# Tuning an antibody against a FeoA-like protein

Our target is a ferrous iron transporter FeoA-like domain-containing protein from Acidobacteriota: MKLSDMPAGSSGTVTSVDDSSRVGRRLSELGVVPGVRVSVIKHAPFGDPVEVRLLRYNLALRKEEAAVVEIDPASTNGRG

We start from this antibody Fv, with its heavy chain (HC) and light chain (LC) each numbered sequentially: VH: EVQLVESGGGLVQPGGSLRLSCAASGFTPSYKIIHWVRQAPGKGLEWVASILTPVSGTSYADSVKGRFTISADTSKNTAYLQMNSLRAEDTAVYYCARLGKYLRPYWGQGTLVTVSS VL: DIQMTQSPSSLSASVGDRVTITCRASQSDYQGAAWYQQKPGKAPKLLIYSTSRLNSGVPSRFSGSRSGTDFTLTISSLQPEDFATYYCQQNDGLILTFGQGTKVEIK

Modelled complex:
Amino acid sequence: MKLSDMPAGSSGTVTSVDDSSRVGRRLSELGVVPGVRVSVIKHAPFGDPVEVRLLRYNLALRKEEAAVVEIDPASTNGRG
Amino acid sequence: EVQLVESGGGLVQPGGSLRLSCAASGFTPSYKIIHWVRQAPGKGLEWVASILTPVSGTSYADSVKGRFTISADTSKNTAYLQMNSLRAEDTAVYYCARLGKYLRPYWGQGTLVTVSS
Amino acid sequence: DIQMTQSPSSLSASVGDRVTITCRASQSDYQGAAWYQQKPGKAPKLLIYSTSRLNSGVPSRFSGSRSGTDFTLTISSLQPEDFATYYCQQNDGLILTFGQGTKVEIK
Repeated sequence: MKLSDMPAGSSGTVTSVDDSSRVGRRLSELGVVPGVRVSVIKHAPFGDPVEVRLLRYNLALRKEEAAVVEIDPASTNGRG
Repeated sequence: EVQLVESGGGLVQPGGSLRLSCAASGFTPSYKIIHWVRQAPGKGLEWVASILTPVSGTSYADSVKGRFTISADTSKNTAYLQMNSLRAEDTAVYYCARLGKYLRPYWGQGTLVTVSS
Repeated sequence: DIQMTQSPSSLSASVGDRVTITCRASQSDYQGAAWYQQKPGKAPKLLIYSTSRLNSGVPSRFSGSRSGTDFTLTISSLQPEDFATYYCQQNDGLILTFGQGTKVEIK
């Protein structure tokens, strides 16, 4: 599943980032790498940007930026 | 080719200190999670500590909090485990590991730490 | 914290038997599991990652699956070289969690 397609309140673990692109390398430098848990806080009123929580801070990502991140989504039974 | 090589193991007395290194090659060097995992003789695998570079996020097992410190030097693509106040129960082979794409783990061959009088 | 409870702790089986080892996660997280084989005096060897992805060079008699919180390693036809201890592992962000291990003994 791509991070861009995850609903607000859901979370998951990063499985892949396209690090051949400038966007992917920048996200990786910000800690968006395989093994890190990411939570979607909200989508802006028009669906862009997406606010996500990573470790100890929040990131605002355009949908096209979030689309380079593959996620293994967490269970829905308590994660949101 | 992906490689992880641990070093710095040896014999140390209780209460002593030791610093382990984990040198990585064949990975993208600027962004990674490095884990330390240990295995005491005849025992199972025990996670010890982790670091996420470059943002320096860290986590520690309760058994080592306050005694061990994980760090990294991204220019050398190397992580370190500073072990202080060592105890006999810290005797183990220490492995470093990293998760790649699709959470595929990569492991080093391990370095032996013996804590004995 | 996610805990992994591995069962059985040991088993004995004959060459050709189907062997099943289970790890139960304490929570319904959708993190993939890895499975390792370890022989005495050797480092753990990766068999399966992301629940069901067979690592390169691992025989196809090994497979992994998931049902709810239960992760399963299956050896479809046990071979003499499969005598080993097996561990499951799950990733929870910056934390790794390991099962307690299953020792497989060949009759």

Every structure and binding outcome here is a computer prediction rather than a measurement.

## Round 1

We begin with HC Tyr31 to His, HC Leu52 to Gln and HC Val55 to Tyr, and the variant is predicted to bind more weakly. In the starting design, our parent sequence for now, HC Tyr31 rests on target Ser28 and Glu29, HC Leu52 meets target Val36 and Leu55, and HC Val55 grazes the surface nearby. Putting polar glutamine against that greasy patch may hurt, but the variant has no reliable pose to tell us.

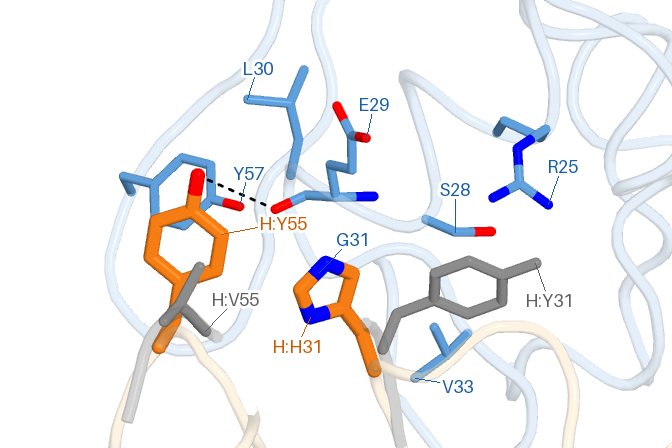
HC Tyr31 to His and HC Val55 to Tyr near target Ser28, Glu29 and Tyr57, with old side chains gray, new ones orange and target residues blue. These views use one predicted model apiece and draw its polar contacts as dashes; the text goes by what most predictions agree on, which may be fewer bonds.

## Round 2

Next come LC Ser28 to Asp, LC Gln31 to Glu and LC Gly32 to Leu. Predicted binding hardly moves. The aspartate reaches target Arg79, and leucine replaces a backbone hydrogen bond to target Asp72 with packing. However, the glutamate puts negative charge beside that same Asp72, and LC Asp29 loses its salt bridge to target Arg37. Gains and losses may cancel, and we keep the parent sequence.

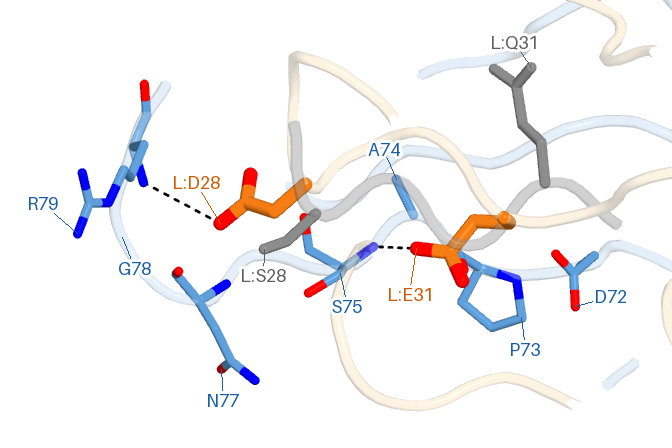
LC Gln31 to Glu and LC Ser28 to Asp, with target Asp72 through Arg79.

## Round 3

With HC Tyr31 to Leu, HC Leu103 to Thr and LC Asn91 to Lys, the antibody is predicted to bind far more weakly. These swaps alter the tyrosine on the target helix, the leucine covering target Thr13, Thr15 and Pro34, and the asparagine bonded to the backbone of target Gly35. The new pose is uncertain, and we cannot single out a culprit.

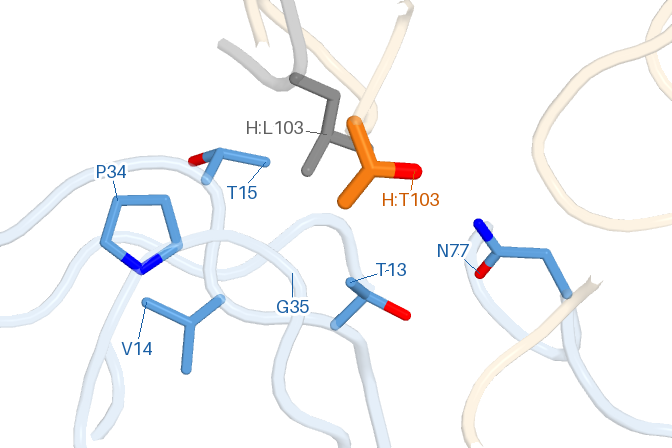
HC Leu103 to Thr, with target Thr13, Thr15 and Pro34.

## Round 4

What about HC Tyr31 to Ile with LC Asp29 to Glu? The prediction is essentially unchanged, so neither stays. Isoleucine gives up the tyrosine's contacts with target Ser28 and Glu29, while the longer acid keeps the salt bridge to target Arg37 and adds packing there, perhaps compensating.

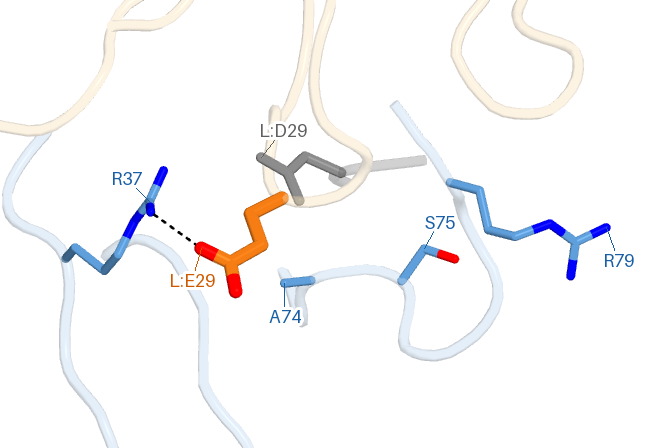
LC Asp29 to Glu beside target Arg37.

## Round 5

Now take HC Leu99 to Val and HC Leu103 to Val. This pair is predicted to bind far more weakly, with no dependable pose. In the parent sequence, HC Leu99 only brushes target Pro34 and Gly35, whereas HC Leu103 lies across target Thr13, Thr15 and Pro34. Valine is also hydrophobic, but shorter and branched nearer the backbone, so reach or loop shape probably matters.

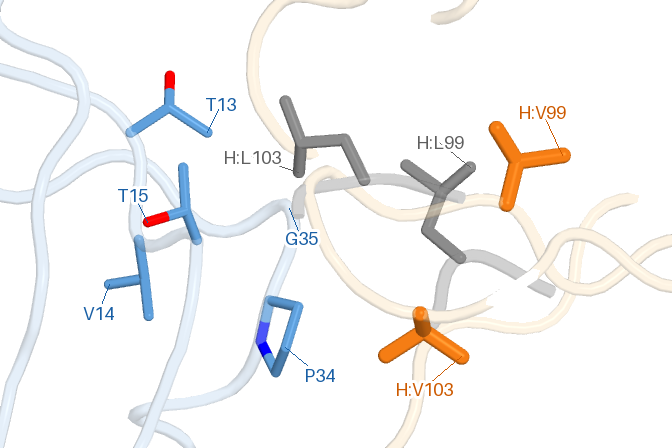
HC Leu99 to Val and HC Leu103 to Val, overlaid on the parent's pose near target Thr15 and Pro34.

## Round 6

HC Gly100 to Gln comes with LC Ser28 to Thr, and predicted binding is much weaker. Both original residues merely skim the target, the glycine at Thr15 and Pro34 and the serine at Ser75, so their contacts explain little. The variant cannot be placed reliably. Perhaps the HC loop needs glycine's small size or flexibility.

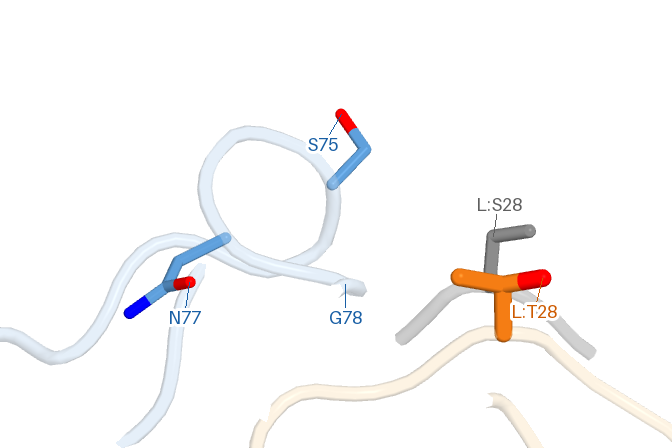
LC Ser28 to Thr, with target Ser75, Asn77 and Gly78.

## Round 7

Here we have HC Tyr102 to Pro and LC Asn91 to Glu, which together are predicted to bind more weakly. Both parent residues hydrogen-bond to the target's backbone: HC Tyr102 to Thr15, through its own backbone, and LC Asn91 to Gly35. Proline lacks a backbone NH and glutamate's charged side chain cannot donate a hydrogen bond. Both links could therefore suffer, though we have no trustworthy pose to check.

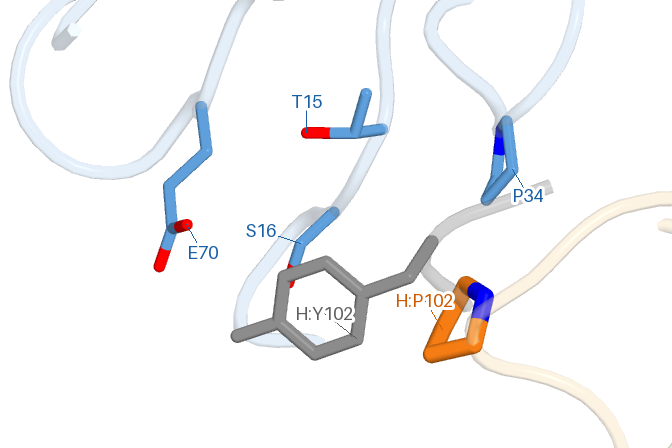
HC Tyr102 to Pro, overlaid on the parent's pose near target Thr15 and Glu70.

## Round 8

We turn to HC Gly100 to Trp and LC Asp29 to Gly. The result is predicted to bind far more weakly, and its placement is unresolved. The acid that paired with target Arg37 is gone, and a bulky ring replaces the glycine near target Thr15 and Pro34. Crowding would also fit round 6, but neither round isolates that position.

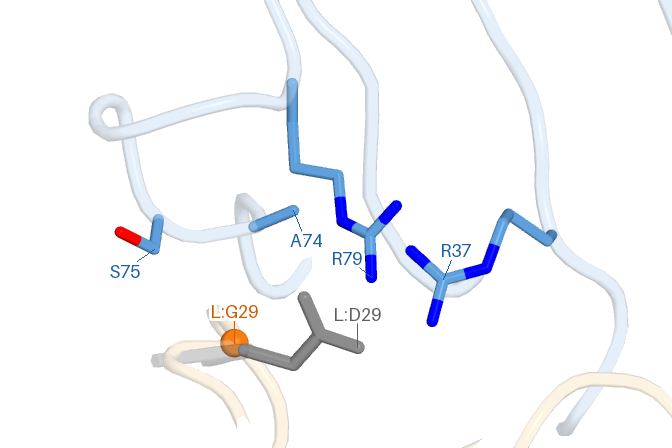
LC Asp29 to Gly, overlaid on the parent's pose near target Arg37.

## Round 9

LC Tyr30 to Glu and LC Asp92 to Tyr leave predicted binding about level. The glutamate finds no lasting partner, while the new tyrosine leans on target Arg37, which the aspartate only grazed. Elsewhere, HC Tyr102 gains target Ser16 and HC Leu103 loses target Pro34. It looks like an even trade, and the parent sequence stands.

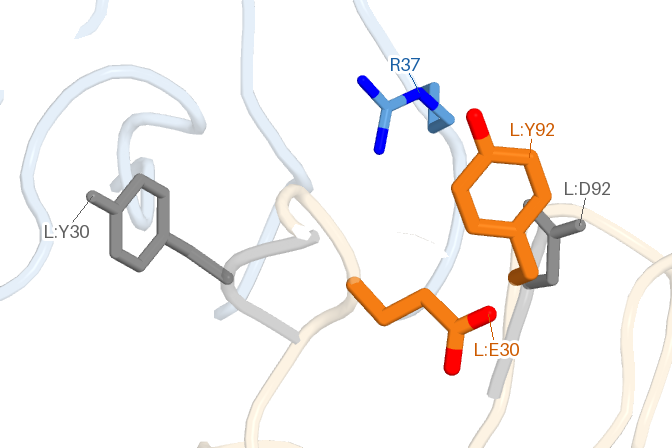
LC Tyr30 to Glu and LC Asp92 to Tyr near target Arg37, with the old binder overlaid on the new pose.

## Round 10

Now consider LC Tyr30 to Phe and LC Gly93 to Asp. This variant is predicted to bind more tightly and becomes the parent sequence. Where glycine only skimmed target Gly35, aspartate hydrogen-bonds to the backbone of target Arg37. The phenylalanine makes just a glancing contact, so the new bond is the likelier contributor, although the swaps arrive together.

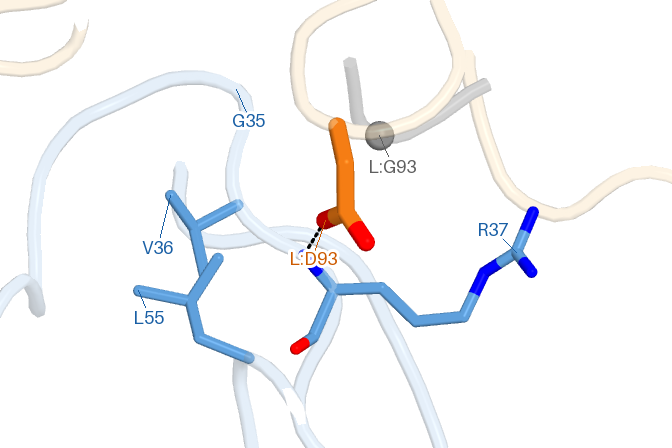
LC Gly93 to Asp, with target Gly35, Val36, Arg37 and Leu55.

## Round 11

On that background we try HC Ser30 to Arg, HC Pro54 to Ala and LC Asp29 to Glu. Predicted binding tightens, and we carry all three forward. LC Asp29 has no stable contact in this parent, and glutamate restores the salt bridge to target Arg37. That may explain the contrast with round 4, where the bridge already existed. Alanine sits against target Glu29 as proline did, and the arginine has no settled partner.

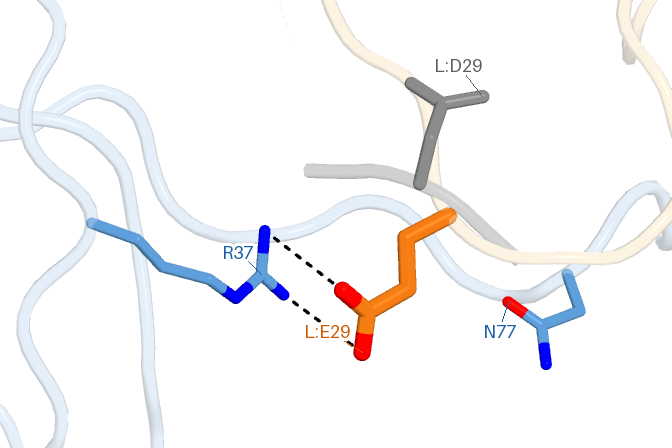
LC Asp29 to Glu, with target Arg37 and Asn77.

## Round 12

Combine HC Tyr31 to Ile, HC Leu99 to Asn and LC Asn91 to His, and the antibody is predicted to bind more weakly. HC Asn99 gains a hydrogen bond to the backbone of target Pro34. But isoleucine lets go of the target helix, histidine loses the bond to target Gly35, and HC Leu103 slips off target Thr15. Together the losses seem to outweigh the gain, so we keep the parent sequence.

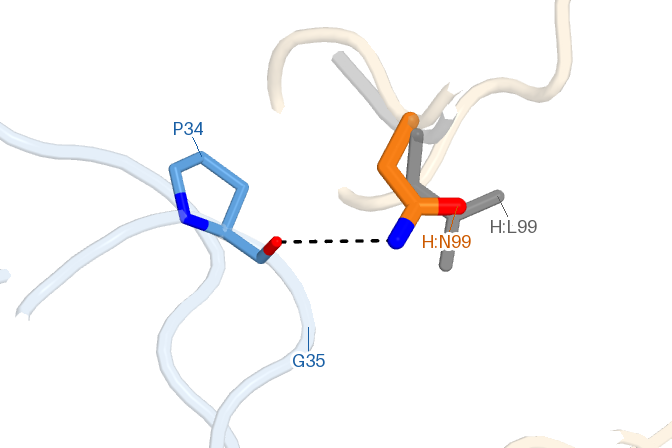
HC Leu99 to Asn, with target Pro34 and Gly35.

## Round 13

Our next swaps are HC Pro29 to Val and LC Ser28 to Ile. The design is predicted to bind more tightly, giving us a new parent sequence. Neither residue does much directly: valine has no stable contact, and isoleucine brushes target Asn77 as serine did. But notice the neighbours. HC Arg30 now forms a salt bridge with target Glu29, and HC Tyr31 extends onto target Asp19 and Arg25, although HC Ile33 and HC Leu52 lose some packing. Removing proline plausibly lets the loop settle against the helix.

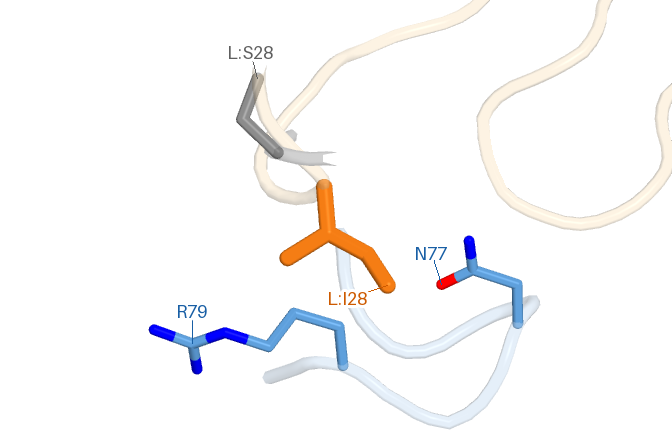
LC Ser28 to Ile, with target Asn77 and Arg79.

## Round 14

With HC Tyr31 to Ile, LC Gly32 to Leu and LC Asn91 to His, predicted binding is about the same, and nothing carries forward. This time isoleucine keeps the tyrosine's packing, though it cannot hydrogen-bond to target Glu29. Histidine exchanges a hydrogen bond for packing on target Thr13 and Gly35, and leucine meets target Asp72. Added packing may offset the missing bonds.

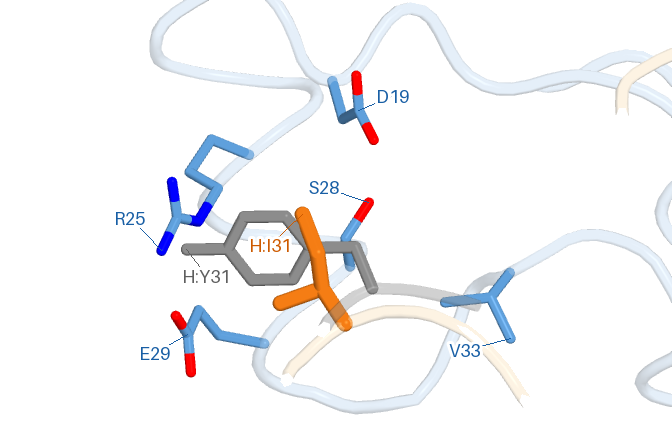
HC Tyr31 to Ile, with target Asp19, Arg25, Ser28 and Glu29.

## Round 15

LC Ile28 to Ser and LC Gly32 to Leu make no real difference to the prediction, so the parent sequence stays. Serine drops a faint contact with target Asn77, leucine again rests on target Asp72, and HC Leu103 loses target Thr13. Since undoing the LC swap from round 13 is tolerated here, the HC swap may have mattered more.

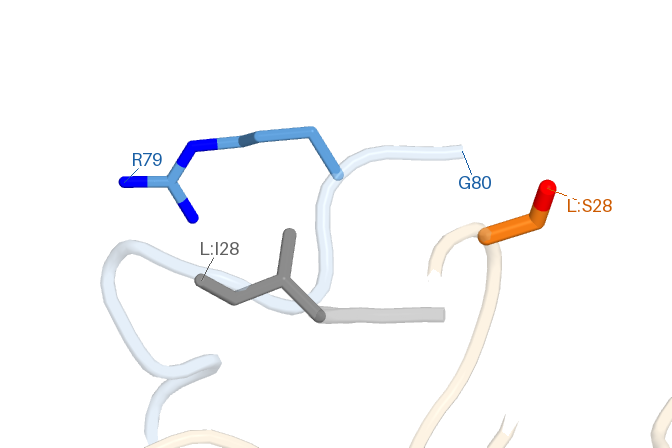
LC Ile28 to Ser near target Arg79 and Gly80, with the old binder overlaid on the new pose.

## Round 16

Next are HC Val29 to Leu, HC Leu99 to Asn and LC Ile95 to Thr. The variant is predicted to bind about as tightly as the parent sequence, which we retain. Before and after, HC position 99 only grazes target Pro34, and the other two have no consistent contact. Elsewhere, LC Asn91 loses its bond to target Gly35 while LC Gln31 gains one to the backbone of target Pro73, possibly balancing it.

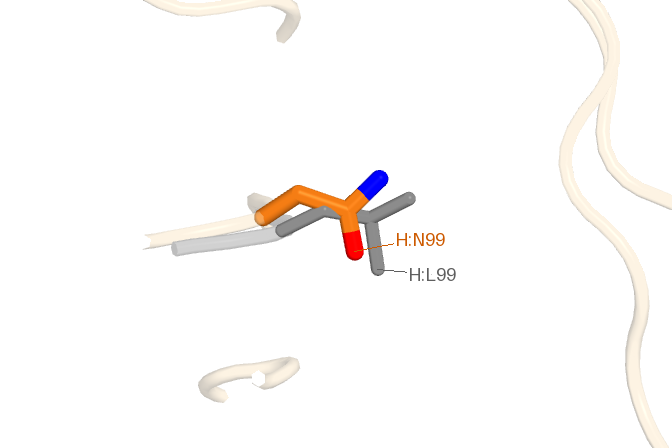
HC Leu99 to Asn, with no target residue close enough to draw.

## Round 17

Take HC Tyr31 to Ile with LC Gln31 to Gly. Predicted binding holds roughly steady, and neither swap is kept. Isoleucine again covers target Asp19, Arg25, Ser28 and Glu29 without the hydrogen bond, and glycine gives up glutamine's bond and packing at target Thr13. Neither bond appears essential in this background.

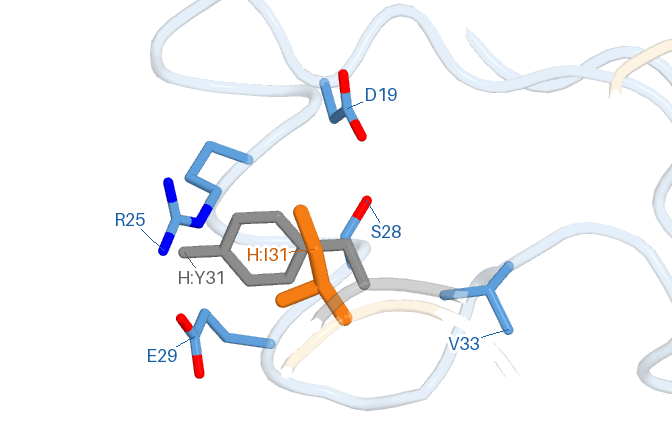
HC Tyr31 to Ile among target Asp19, Arg25, Ser28, Glu29 and Val33.

## What this target wants

The best design comes from round 13 and is predicted to bind far more tightly than the start, with a confidently modelled interface. It carries HC Pro29 to Val, Ser30 to Arg and Pro54 to Ala, plus LC Ser28 to Ile, Asp29 to Glu, Tyr30 to Phe and Gly93 to Asp.

Here is its sequence: VH: EVQLVESGGGLVQPGGSLRLSCAASGFTVRYKIIHWVRQAPGKGLEWVASILTAVSGTSYADSVKGRFTISADTSKNTAYLQMNSLRAEDTAVYYCARLGKYLRPYWGQGTLVTVSS VL: DIQMTQSPSSLSASVGDRVTITCRASQIEFQGAAWYQQKPGKAPKLLIYSTSRLNSGVPSRFSGSRSGTDFTLTISSLQPEDFATYYCQQNDDLILTFGQGTKVEIK

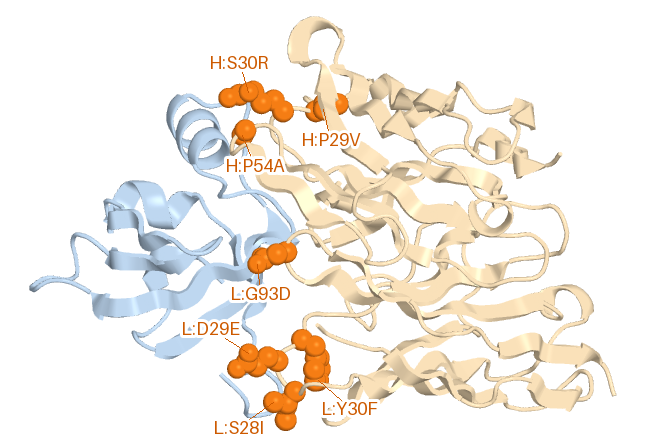
The final complex, with the target pale blue, the binder pale orange and side chains changed from the start as orange spheres.

So what do the predictions favor? First, they favor hydrogen bonds to exposed target backbone: HC Tyr102 pairs with target Thr15, LC Asn91 with target Gly35, and LC Asp93 with target Gly35 and Arg37.

Second, they favor complementary charges. HC Arg30 and HC Lys32 meet target Glu29 and Asp19, while target Arg37 takes an acidic partner. In the final model that partner is LC Asp92 rather than LC Glu29.

Third, they favor well-fitted hydrophobic side chains: HC Ile33 and HC Leu52 on target Val33, HC Val55 on target Leu30, and HC Leu103 on target Thr13. Tyrosine at HC position 31 covers the helix, and isoleucine does too in designs without HC Pro29.

The cautions all come from combined swaps, so they remain inferences. The predictions favor keeping glycine at HC position 100 and leucine at HC position 103, and avoiding proline at HC position 102 or a charged side chain at LC position 91.